# Side-chain preferences of a minibinder against tRNA-cytidine(32) 2-sulfurtransferase

A phenylalanine sits at the heart of the site considered here, on the bacterial tRNA-cytidine(32) 2-sulfurtransferase. It belongs to a nonpolar patch where a helix ends in a loop, beside another helix rich in charged side chains. The binder is a 78-residue helical miniprotein.

Target sequence: MENKEQVTKKLHRAVGEAIKEFSMIEDGDSIMVCLSGGKDSYTLLQMMLHFQKVAPISFKIIAVNLDQKQPGFPEAILPTYLSQLGVDYKIIEKNTYKVVMEKTPEGKTTCSLCSRLRRGTLYEAAKDLGCNKLALGHHRNDIIETFLLNFFFAGKLETMPPKFKNDAGDLVVLRPLAFCKESDIEVYSNYMNFPIIPCNLCGSQENLQRKKVKQMIADWETDFPDRSSVMMHALQNVYPSHLLDRNLYNFDTLEETTVKDDTFV

Starting binder sequence: QPELKFRLEDFSPRDREILIELMKEIREIFANGRGGRTNAEILEKIILEYRKSLNLSFAEFYDVENALDDYIDVLADQ

All structures and outcomes here are computed rather than measured, with each mutation's effect inferred from how a predicted interface is rated. Each trial alters the best design so far, called the parent sequence, and is compared with it.

At the start, the binder meets the target mainly through helix 3. Binder F58 rests against target G16, I19, K20, F51, A55 and I57, while binder F61 covers target F51, V54, A55 and P56. Binder Y62 lies along the charged helix, where binder D63, D70 and D73 form salt bridges with target K20, R13 and K9, respectively. From helix 2, binder R51 reaches target V54.

## Trial 1: R51K, F58W and A59S

Together, R51K, F58W and A59S are predicted to be severely damaging. In the parent sequence, binder R51 touches target V54, binder F58 fills the nonpolar patch, and binder A59 lies against target K20. The variant cannot be placed reliably, so its contacts are unknown. Tryptophan may be too bulky for the patch, but the shorter lysine and more polar serine could also contribute.

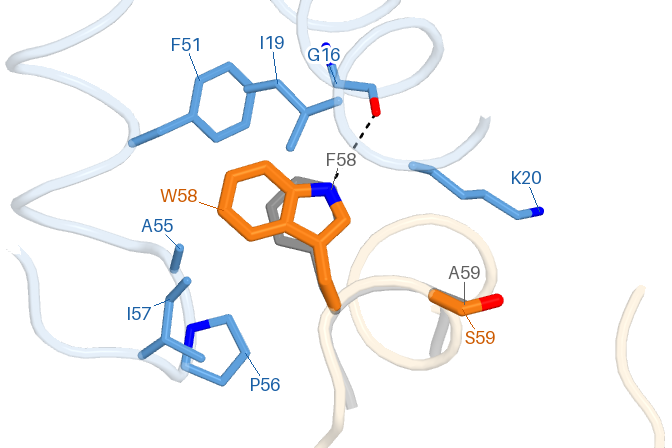
Binder F58W and A59S near target G16, I19, K20 and F51, with old side chains in gray, new ones in orange and target residues in blue. Dashes in these pictures mark polar contacts in a single prediction; the description keeps to bonds found in a majority of the models.

## Trial 2: T38S

The mutation T38S is predicted to be damaging. Neither threonine nor serine at this binder loop position keeps a stable contact with the target, although binder R51 loses its contact with target V54. Removing threonine's methyl group may loosen the loop ahead of helix 2, but the local contacts do not explain the result.

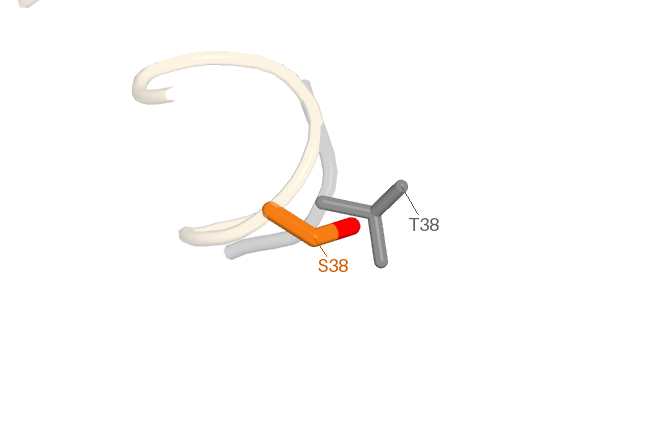
Binder T38S, with the old binder superimposed on the new pose and no target residue near enough to draw.

## Trial 3: D70Y

A damaging effect is predicted for D70Y, in binder helix 3. The aspartate forms a salt bridge with target R13, whereas the tyrosine finds no lasting partner. The backbone hydrogen bond between binder N66 and target R13 also disappears. Because this mutation stands alone, it suggests that a negative charge serves better beside the arginine than a large neutral ring.

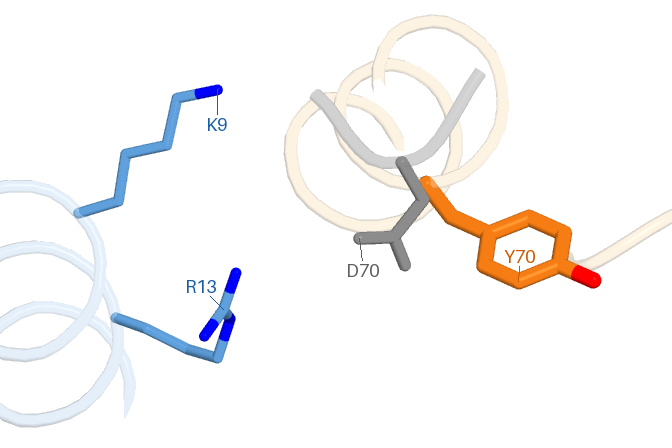
Binder D70Y with target K9 and R13.

## Trial 4: P2R, F58W and Y62H

Combining P2R, F58W and Y62H is predicted to be highly damaging. Binder position 2 lies in a loop and does not engage the target in either form. Binder W58 keeps most of the phenylalanine's neighbours, but exchanges packing against target G16 for a hydrogen bond to its backbone. Binder H62 covers the same residues as the tyrosine, with a hydrogen bond to target E17 in place of the one to the backbone of target R13.

New hydrogen bonds therefore do not guarantee a better design. The original rings plausibly fit this surface more closely, although the mutations cannot be judged separately.

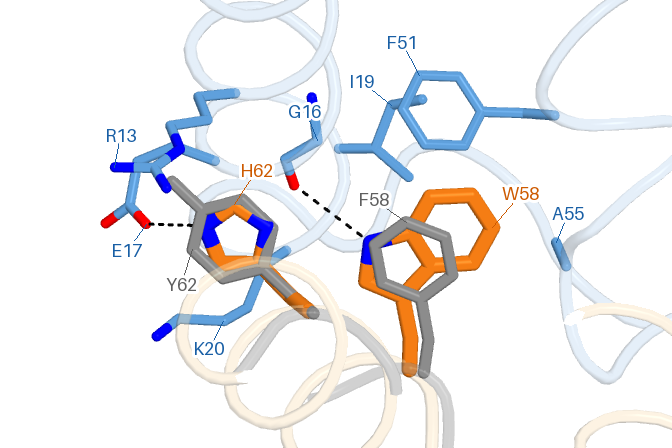
Binder F58W and Y62H among target R13, G16, E17, K20 and F51.

## Trial 5: R51W, F58Q and Y62D

The prediction for R51W, F58Q and Y62D is severely damaging. No dependable arrangement of the complex emerges. The parent sequence uses R51 against target V54, F58 against the nonpolar patch, and Y62 against target R13, G16, E17 and K20. Replacing both rings with polar side chains probably sacrifices much of the buried surface, and the new aspartate may be repelled by target E17.

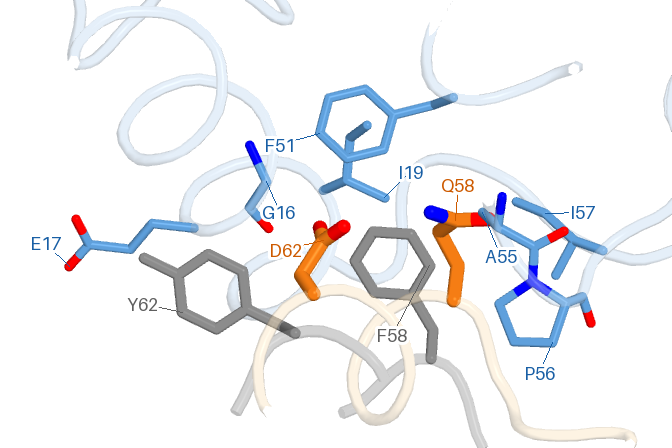
Binder F58Q and Y62D, with the variant superimposed on the earlier pose, near target G16, E17, I19 and F51.

## Trial 6: L56N, D69E and D70A

As a group, L56N, D69E and D70A are predicted to be damaging. Binder loop position 56 only grazes the target before and after. In helix 3, the longer E69 keeps its packing against target K9 and adds salt bridges to K9 and R13, while binder A70 gives up the bridge to R13. Binder R51 and Y62 gain hydrogen bonds to the target backbone, but binder Y62 and N66 stop packing against target R13, and N66 loses its backbone hydrogen bond there.

As with D70Y, removing the aspartate accompanies a disturbance around target R13, which may outweigh the gains. The starting design remains the parent sequence.

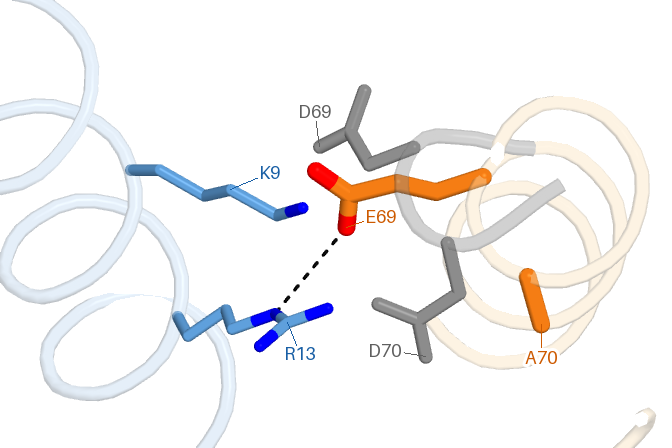
Binder D69E and D70A beside target K9 and R13.

## Trial 7: I20K, I47L and L56I

The mutations I20K, I47L and L56I are jointly predicted to be advantageous. Binder position 20, in helix 1, makes no stable target contact with either side chain, and binder position 56 still only brushes target P56. In helix 2, however, L47 reaches target V54, which the isoleucine did not. Binder R51 also gains packing against target K53 and hydrogen bonds to the backbone of target A55 and I57.

Leucine branches farther from the backbone than isoleucine and may help helix 2 settle against the target, though its role is not isolated. All three mutations enter the parent sequence.

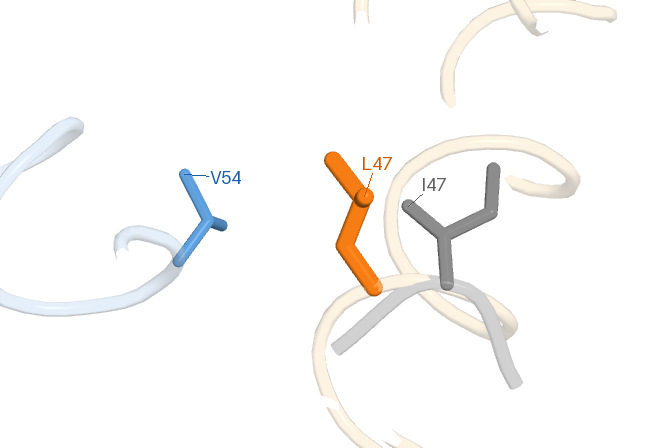
Binder I47L and target V54, with the old binder superimposed on the new pose.

## Trial 8: T38L, E44S and I56Q

Introducing T38L, E44S and I56Q is predicted to be strongly damaging. In the current parent sequence, binder T38 hydrogen-bonds to target E5, binder E44 in helix 2 pairs with target K53, and binder I56 skims target P56. The variant's position on the target is too uncertain to read contacts from. Leucine lacks threonine's hydroxyl and serine lacks glutamate's charge, so the loss of these polar anchors is a reasonable explanation.

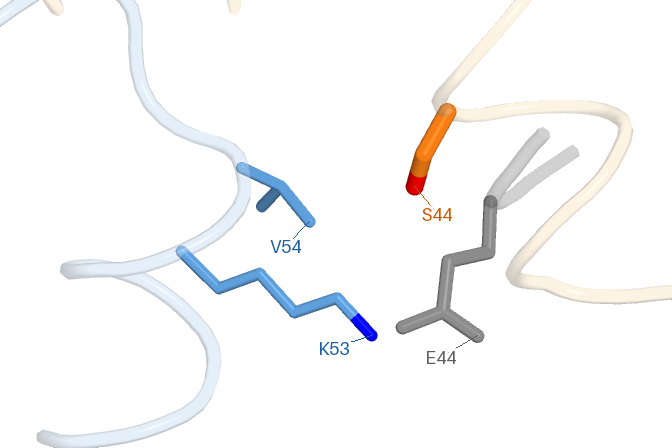
Binder E44S with target K53 and V54.

## Trial 9: K45E, S53P and N55G

For K45E, S53P and N55G, the predicted effect is damaging. None of these binder positions holds a contact with the target before or after, yet binder R51 ceases to pack against target K53. The cause may be indirect: proline at position 53 can distort the end of helix 2, and glycine makes the following loop more flexible. The charge reversal at position 45, earlier in the helix, could also matter.

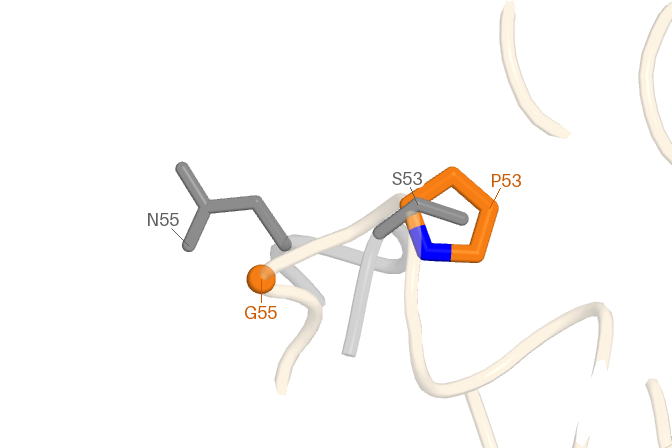
Binder S53P and N55G, with no target residue close enough to be shown.

## Trial 10: D73E

D73E is predicted to be tolerated, leaving the design essentially level with the parent sequence. Both aspartate and glutamate at this helix 3 position form a salt bridge with target K9. The flexible lysine can presumably accommodate either length of acid. With no clear gain, the parent sequence keeps D73.

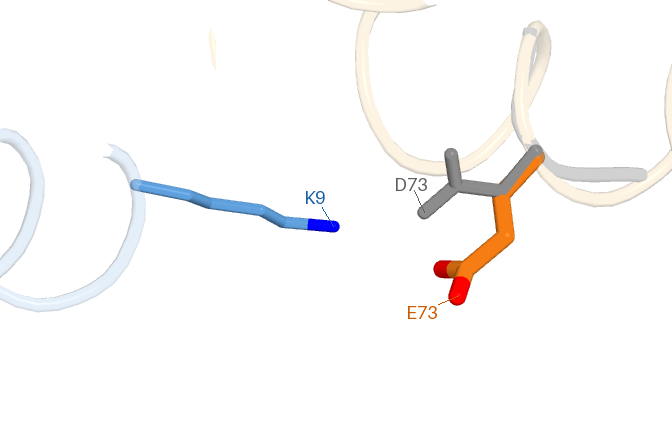
Binder D73E next to target K9.

## Trial 11: R51P, F58L and D70P

A severely damaging outcome is predicted for R51P, F58L and D70P. In the parent sequence, binder R51 lies against target K53 and V54 and hydrogen-bonds to the backbone of K53, A55 and I57. Binder F58 occupies the nonpolar patch, and binder D70 pairs with target R13. The variant yields no trustworthy pose. Proline can reproduce neither charged side chain's interactions and probably disrupts helices 2 and 3, so little can be concluded about leucine at position 58.

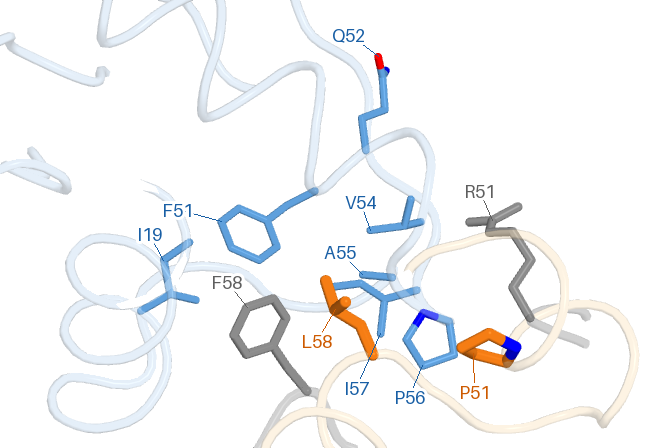
Binder F58L and R51P, with the variant overlaid on the earlier pose, near target I19, F51, V54, A55 and I57.

## Trial 12: R51M, D63S and D69N

The set R51M, D63S and D69N is predicted to be very damaging. It removes the binder's arginine group that bonds to the target backbone, the charge at position 63 that pairs with target K20, and the charge at position 69 that now pairs with target K9 and R13. No reliable complex is available to show what replaces them. Neutral side chains likely match this basic surface less well, and methionine cannot donate arginine's hydrogen bonds.

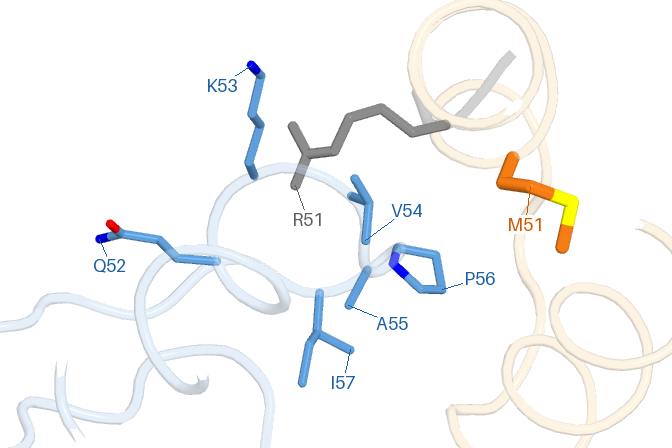
Binder R51M beside the target stretch from Q52 to I57.

## Trial 13: E65M

On its own, E65M is predicted to be advantageous. The glutamate in binder helix 3 makes only glancing contact with target H50, F51 and V54, whereas methionine lies against the F51 ring. Binder L48 also gains contact with target V54, although binder N66 no longer packs against target R13. A flexible nonpolar side chain probably suits the edge of this patch better than a carboxylate, which is costly to withdraw from water. M65 is carried forward.

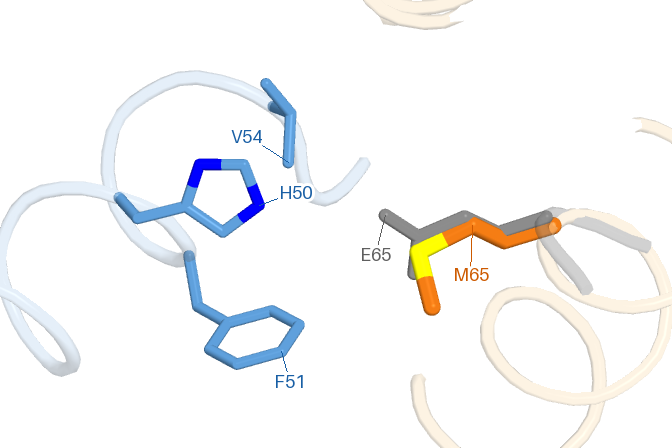
Binder E65M with target H50, F51 and V54.

## Trial 14: A40L

The prediction for A40L is that it is tolerated, with no appreciable change. In binder helix 2, alanine touches target E5 and forms a backbone hydrogen bond with it. Leucine loses that bond but spreads across target E5, T8 and H12, and binder N66 regains its packing against target R13. These gains and losses may cancel, and the parent sequence retains A40.

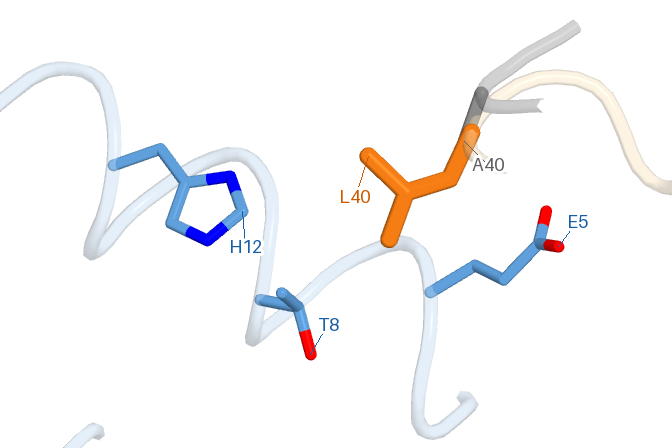
Binder A40L near target E5, T8 and H12.

## Trial 15: Y62W

Enlarging the ring through Y62W is predicted to be damaging. Tryptophan keeps the tyrosine's packing against target R13, G16, E17 and K20 and also reaches F51, but hydrogen-bonds to E17 instead of the R13 backbone. Meanwhile, binder A40, A59 and M65 lose their packing against target E5, K20 and F51, respectively. The larger ring may gain its own contacts by displacing others. Histidine made the same hydrogen-bond exchange in trial 4, which hints that tyrosine's particular geometry matters as well as its size.

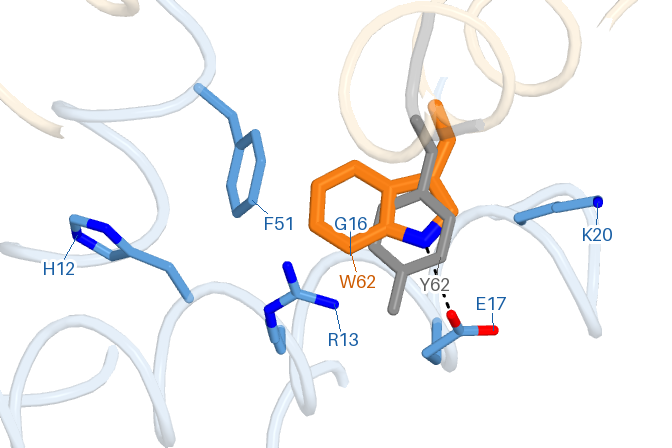
Binder Y62W among target R13, G16, E17, K20 and F51.

## The resulting design and the target's preferences

The best design is that of trial 13, carrying I20K, I47L, L56I and E65M. It is predicted to be far better than the starting design, and its interface is modelled with confidence.

Final binder sequence: QPELKFRLEDFSPRDREILKELMKEIREIFANGRGGRTNAEILEKILLEYRKSLNISFAEFYDVMNALDDYIDVLADQ

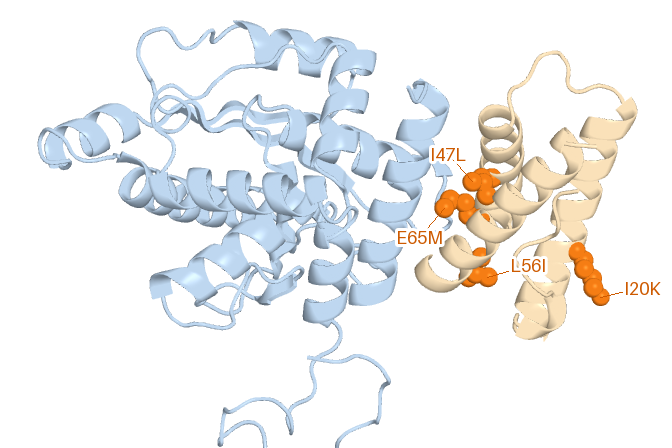
The whole final complex, with the target in pale blue, the binder in pale orange and the side chains that differ from the start as orange spheres.

The predictions favor a nonpolar core over target F51 and V54, made of binder F58, F61 and M65 and supported by L47 and L48. Of these, only methionine's benefit is shown in isolation. Beside the core, they favor tyrosine at binder position 62, bonded to the backbone of target R13. Arginine at binder position 51 also appears valuable for gripping the backbone around the target's loop, although it was only ever replaced alongside other residues.

Around this centre, the favored binder offers acids to the target's basic residues: E44 to K53, D63 to K20, D69 to K9 and R13, D70 to R13, and either aspartate or glutamate at 73 to K9. Near target E5, threonine is preferred to serine at binder position 38, while position 40 accepts alanine or leucine. The predictions argue against removing the charge at binder position 70 or placing tryptophan at 62. On the weaker evidence of combined mutations, they also discourage replacing binder F58, neutralizing the other salt-bridging acids, and putting proline into the binder's helices.